# Editing a minibinder against a Streptomyces winged helix-turn-helix transcriptional regulator

Target, a winged helix-turn-helix transcriptional regulator from an unclassified Streptomyces (possibly one domain of it): MPEEVEEARRQMCRVLTTISGRWKMEILRLLNERTHRFGEFRHEIPQVTQHMLTKQLRELESDGLMDRTVYAEVSPRVESTLTDKARSP

Starting binder: MSMEEILKRIFEAVLKVKSKEDEEKLLEEIKDPLLRALAKALISYANIDDEEVDFNKDNVIAYFEKKKAEEKDPIYRLGFQILIEVLEELL

In silico complex, binder last:
């Protein structure tokens, strides 16, 4: 099943790469509206798993598109906010 | 239909799947059995439950090896096999 299956494998690889980017786009869209906490993302994108969301948030932070802020309080909270680099319409 | 348009259609459809009913509607719309199988595998990956799987490479692959083994339809098994091979490369 050589050529057709290999093309299917390439299509799958492209889609998995694109899906990762699509969830980043959805996360960025939400952050463009307001700051979000982790649970708020889960509510807005219920189909994303907790692991996948964590991965996407880390990648956005690594790319300089998102900042994470930890407030030192009795019950610490962590907020995710767009950087100026990511705020282009 | 170009490869880019096929990928875009699958991508957009997977992001819209929120329920079993959405999944069934999407799969019925895909006439190519191989593309349908790819879509089913992608939906399963996107909706993997963190509470069922400690999410790391070996566990995710084992999860989908089990899904493949449970699948009676040969084309859907092929879809899961392709997913497993891609995950081994990407993860």
């Amino acid at each position: 099943m050589p050529e057709e299956v290999e093309e299917a494998r390439r299509q799958m690889c492209r889609v998995l790469t694109t899906i990762s980017g699509r969830w980043k786009m959805e996360i960025l869209r939400l952050l463009n509206e307001r700051t979000h906490r982790f649970g708020e993302f889960r509510h807005e994108i219920p189909q994303v798993t907790q692991h996948m969301l964590t991965k996407q948030l880390r990648e956005l932070e690594s790319d300089g598109l998102m900042d994470r802020t930890v407030y030192a309080e009795v019950s610490p909270r962590v907020e995710s906010t767009l950087t100026d680099k990511a705020r282009s319409p | 239909m170009s490869m880019e348009e096929i990928l875009k259609r699958i991508f957009e459809a997977v992001l819209k799947v929120k329920s079993k009913e959405d999944e069934e509607k999407l799969l019925e719309e895909i006439k190519d059995p191989l593309l349908r199988a790819l879509a089913k595998a992608l939906i399963s990956y996107a909706n993997i439950d963190d509470e069922e799987v400690d999410f790391n490479k070996d566990n995710v692959i084992a999860y989908f090896e089990k899904k493949k083994a449970e699948e009676k339809d040969p084309i859907y098994r092929l879809g899961f096999q392709i997913l497993i091979e891609v995950l081994e490369e990407l993860l």

All structures and binding outcomes here are computed predictions, and none comes from an assay.

## Candidate 1: L34I, I82T and L87I

In this model, L34I, I82T and L87I appear to leave the binder worse at binding the target. The edits put β-branched side chains in helices 3 and 5. Neither design docks reliably, so contacts cannot explain the difference. The starting design remains the template for further edits.

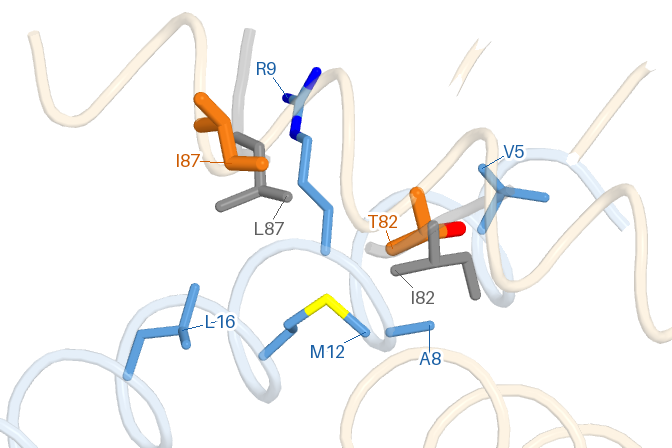
I82T and L87I with target Val5, Ala8, Arg9, Met12 and Leu16, showing old side chains in gray, new ones in orange and target residues in blue. Only one of the repeated predictions is pictured each time, with dashes for its possible hydrogen bonds; the discussion ignores those that don't recur across predictions.

## Candidate 2: L15T and L90I

Once L15T and L90I are made, the binder is predicted to grip the target more tightly than the template does. A defined pose emerges, with Thr15 in helix 1 against target Gln47 and Ile90, in the C-terminal tail, against target Leu16. The latter is a natural hydrophobic pairing, but either edit could be responsible. Both carry forward.

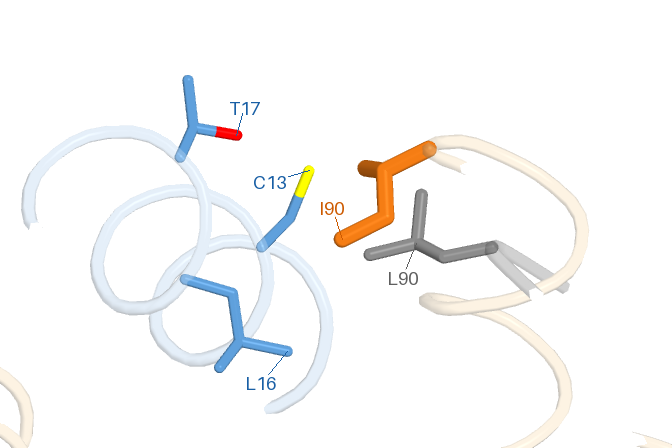
L90I with target Cys13, Leu16 and Thr17.

## Candidate 3: V86Q

Status of V86Q: predicted affinity diminished versus the template. Val86 in helix 5 rests against target Arg9, Met12 and Cys13, whereas the glutamine variant has no reliable placement. A longer, polar side chain probably fits this largely nonpolar patch poorly. Val86 stays.

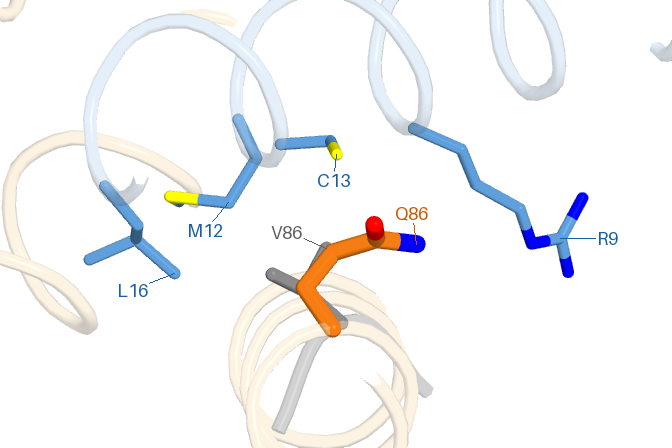
V86Q with target Arg9, Met12, Cys13 and Leu16.

## Candidate 4: F11W

In this model, F11W appears to leave the binder no better or worse at binding. Both rings reach from helix 1 to target Leu16, Ile19 and Trp23. Elsewhere, binder Leu7 and Glu89 gain contacts, while Lys8 and Tyr45 lose some and Glu12 loses its salt bridge to target Arg22. The patch seems to accept either aromatic, and the template keeps Phe11.

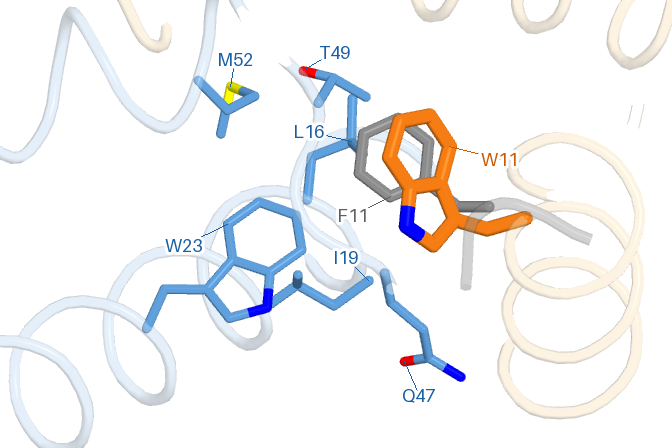
F11W with target Leu16, Ile19, Trp23 and Met52.

## Candidate 5: I82R

Once I82R is made, the binder is expected to grip far more loosely than the template. Ile82 in helix 5 lies against target Val5 and Arg9, and with arginine the pose becomes uncertain. The likely cost is a lost hydrophobic fit plus a positive charge beside Arg9. The edit is dropped.

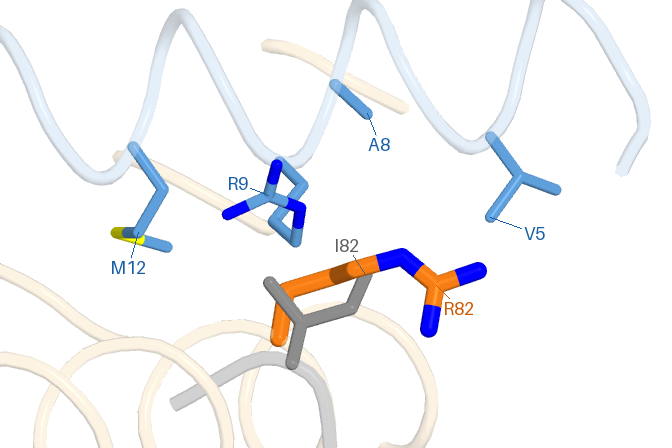
I82R with target Val5, Ala8, Arg9 and Met12.

## Candidate 6: K8R

Status of K8R: predicted affinity retained from the template. Lys8 in helix 1 touches target Val15 and Thr18, while arginine keeps only Val15. Both hold a positive charge near target Arg22, so any repulsion presumably persists. Lys8 stays.

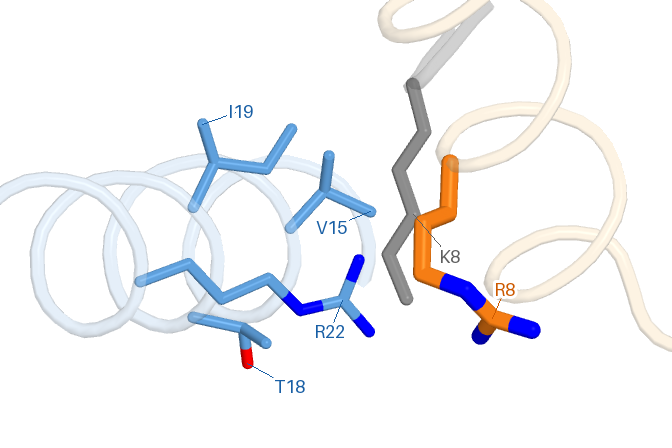
K8R with target Val15, Thr18, Ile19 and Arg22.

## Candidate 7: E4N, E12K and F55M

In this model, E4N, E12K and F55M appear to weaken binding. In helix 1, Glu4 touches target Gln11 and Val15 and pairs with Arg14, whereas Asn4 only grazes the surface. Lys12 gives up the salt bridge to target Arg22. In a binder loop, Met55 meets target Gln50, replacing the phenylalanine's contacts with His51 and Lys55 and its backbone hydrogen bond to Arg58.

Binder Phe11 also loses target Leu16 and Trp23, though Glu85 gains a salt bridge to target Arg9. No single edit can be blamed, and none is kept.

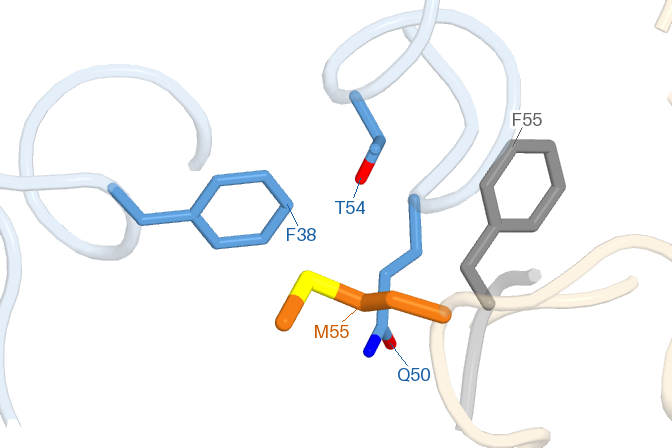
F55M with target Phe38, Gln50 and Thr54, the old binder overlaid on the new pose.

## Candidate 8: L91R

Once L91R is made, the binder is predicted to hold the target more tightly than the template does. The terminal Leu91 only leans on target Lys55. Arginine forms salt bridges with target Glu59 and Asp63 and a backbone hydrogen bond to Lys55. Matching this acidic pair plausibly outweighs the like charge of nearby target Lys24. Binder Asp54 also gains a salt bridge to target Arg58. L91R enters the template.

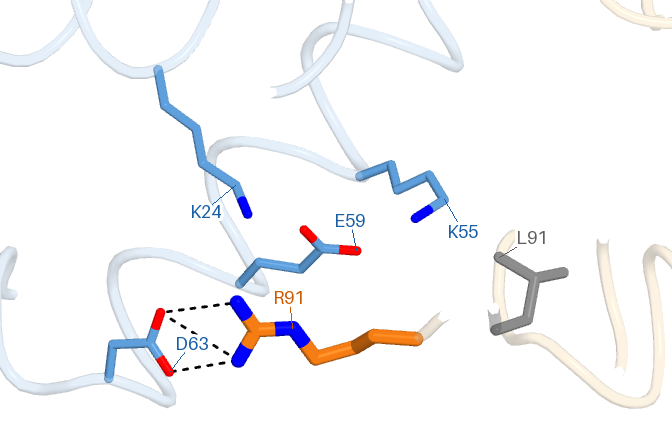
L91R with target Lys24, Lys55, Glu59 and Asp63.

## Candidate 9: Y45W

Status of Y45W: predicted affinity greatly diminished versus the template. Tyr45 in helix 3 contacts target Leu16, His51 and Met52, with a backbone hydrogen bond to His51. The tryptophan variant cannot be placed with confidence, suggesting that the bulkier indole does not fit. Tyr45 stays.

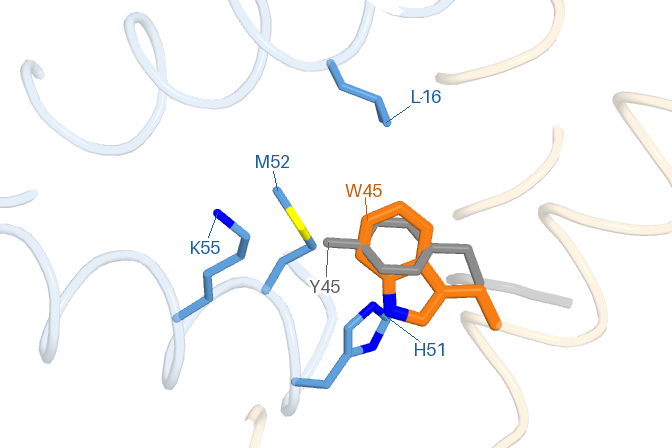
Y45W with target Leu16, His51, Met52 and Lys55, the variant overlaid on the earlier pose.

## Candidate 10: M3S and I90Y

In this model, M3S and I90Y appear to leave the binder worse at binding. In helix 1, Ser3 hardly reaches target Gln11, which methionine contacts. Tyr90 leaves target Leu16 for Thr17, Lys55 and a hydrogen bond to Ser20. The binder's Asp54 salt bridge and Asp50 hydrogen bond also disappear. The new contacts seem not to repay these losses, though the two edits' effects cannot be separated. Both are dropped.

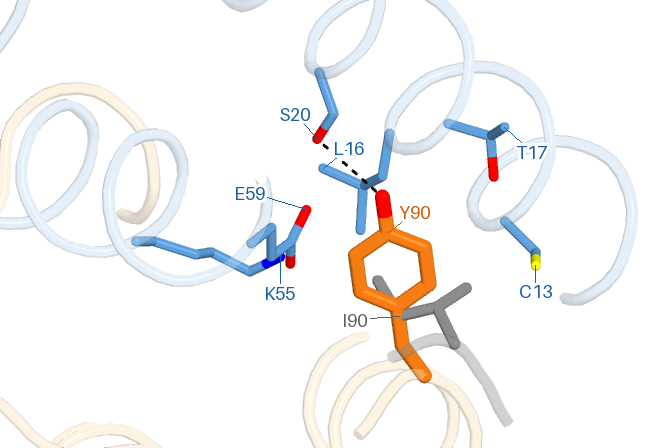
I90Y with target Leu16, Thr17, Ser20 and Lys55.

## Candidate 11: L34Y

Once L34Y is made, the binder is expected to grip far more loosely than the template. Leu34 in helix 3 touches target Glu4 and Ala8, and with tyrosine no dependable pose is found. The ring may be hard to accommodate in this particular template, but the contacts do not establish a cause. Leu34 stays.

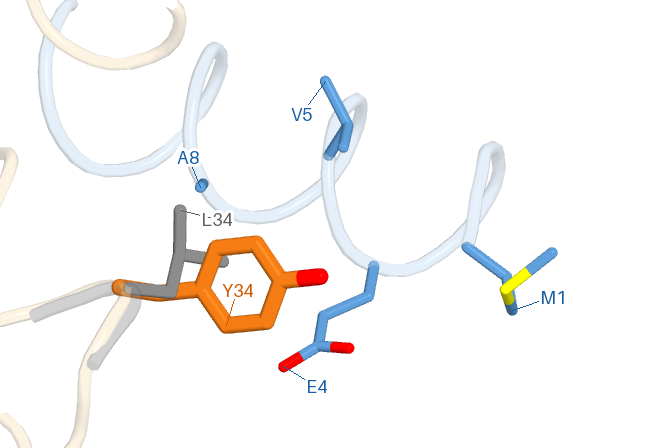
L34Y with target Met1, Glu4, Val5 and Ala8, the variant overlaid on the earlier pose.

## Candidate 12: E4F

Status of E4F: predicted affinity improved over the template. Binder Glu4 forms a salt bridge with target Arg14. Phenylalanine gives that up but spreads across Arg14, Val15 and Thr18, and binder Phe11 regains target Trp23. Covering this stretch of helix seems worth more than an ion pair, consistent with the sparse contact of Asn4 in candidate 7. E4F carries forward.

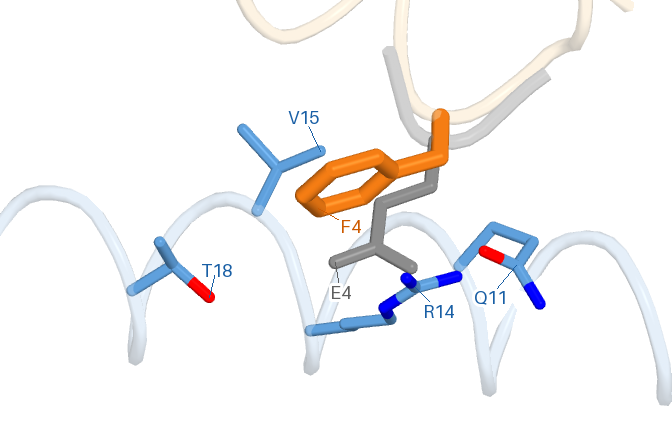
E4F with target Gln11, Arg14, Val15 and Thr18.

## Candidate 13: K8L, D54G and E85S

In this model, K8L, D54G and E85S appear to leave the binder better at binding. Leu8 keeps the lysine's contacts with target Val15 and Ile19 while removing the positive charge near Arg22, which arginine had preserved. Loop residue Asp54 has no stable contact in this template, and Gly54 just brushes target His51. In helix 5, Ser85 still touches target Arg9 but loses the glutamate's salt bridge.

Binder Phe55 also gains target Thr54 and Arg58. Relieved repulsion is one plausible explanation, but no edit is tested alone. All three join the template.

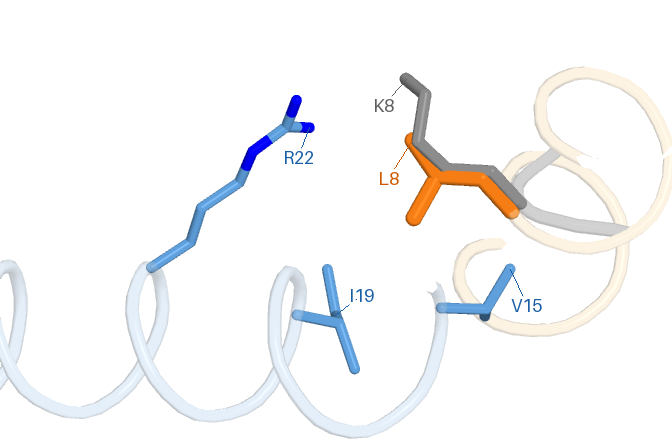
K8L with target Val15, Ile19 and Arg22.

## Candidate 14: L42V

Once L42V is made, the binder is predicted to hold the target much more loosely than the template does. Leu42 in helix 3 reaches target Met12 and Leu16, while the shorter valine scarcely meets Met12. The pose shifts, and binder Leu8, Phe11 and Glu12 each lose a contact. Leucine's reach probably helps seat the neighboring helix too, and it is retained.

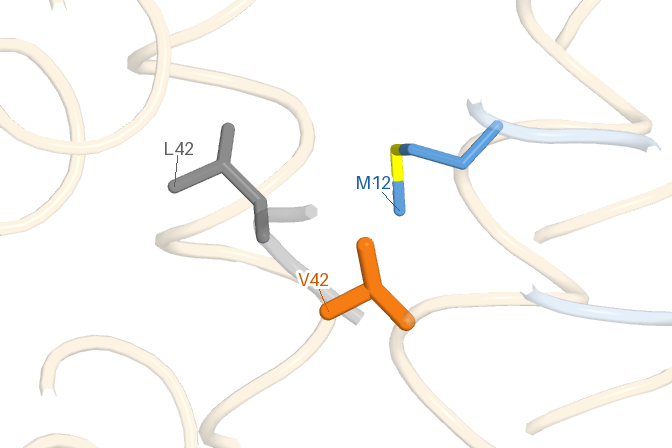
L42V with target Met12, the old binder overlaid on the new pose.

## Candidate 15: L34Y

Status of L34Y on the current template: predicted affinity retained. Leu34 now touches only target Glu4, while tyrosine hydrogen-bonds to that residue's backbone and contacts Ala8. The contrast with candidate 11 suggests that the edit's effect depends on the rest of the binder, which has since gained four edits. The template is unchanged.

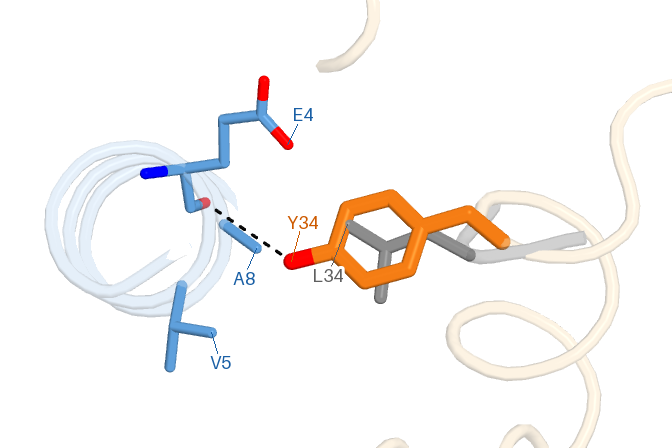
L34Y with target Glu4, Val5 and Ala8.

## Candidate 16: T15Q, L34Y and L35F

In this model, T15Q, L34Y and L35F appear to strengthen binding. Thr15 lies along the target loop of Gln47, Val48 and Thr49. The longer glutamine reaches target Trp23 and hydrogen-bonds to the backbone of Thr49. In helix 3, Tyr34 loses the leucine's contact with target Glu4, and position 35 has no lasting contact before or after. Binder Glu89 and Ile90 both gain target Cys13.

Gln15 offers the most direct explanation, especially as L34Y alone is neutral on this template, but L35F or the combination may contribute. All three are kept.

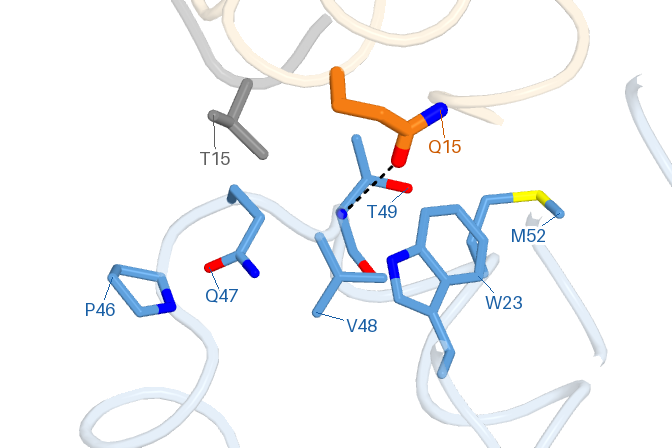
T15Q with target Trp23, Gln47, Val48 and Thr49.

## The resulting design

Candidate 16 is the best overall, with a confidently modelled interface and far better predicted binding than the start. It carries E4F, K8L, L15Q, L34Y, L35F, D54G, E85S, L90I and L91R.

Final binder: MSMFEILLRIFEAVQKVKSKEDEEKLLEEIKDPYFRALAKALISYANIDDEEVGFNKDNVIAYFEKKKAEEKDPIYRLGFQILISVLEEIR

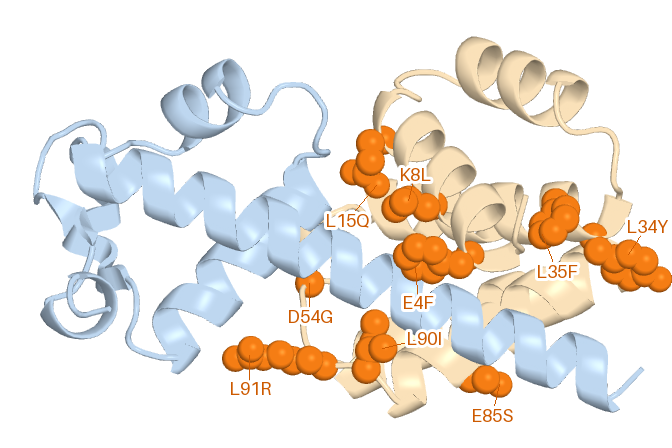
The whole final complex, with the target in pale blue, the binder in pale orange and side chains that differ from the start as orange spheres.

## What this target wants from a binder

The predictions favor hydrophobic coverage of the target from Val5 to Trp23. Binder helix 1 supplies Phe4 over target Arg14, Val15 and Thr18, Leu8 against Val15 and Ile19, and an aromatic at position 11 against Leu16, Ile19 and Trp23. From helix 3, Leu42 meets target Met12, and Tyr45 meets Leu16 and Met52. Binder Ile82, Val86 and Ile90 lay branched, nonpolar side chains along target Val5, Arg9, Met12, Cys13 and Leu16.

Around this core, the models favor a positive residue at binder position 91 facing target Glu59 and Asp63. The best design also pairs binder Glu12 with target Arg22 and Glu89 with Arg9, hydrogen-bonds Gln15 to the target's Thr49 backbone, and sets Phe55 against target His51 through Arg58. None of these last four is tested alone.

The predictions disfavor arginine at binder position 82, glutamine at 86, a shortened side chain at 42 and tryptophan at 45. Salt bridges at positions 4 and 85 appear dispensable, and tyrosine at 34 is tolerated only in some sequence contexts.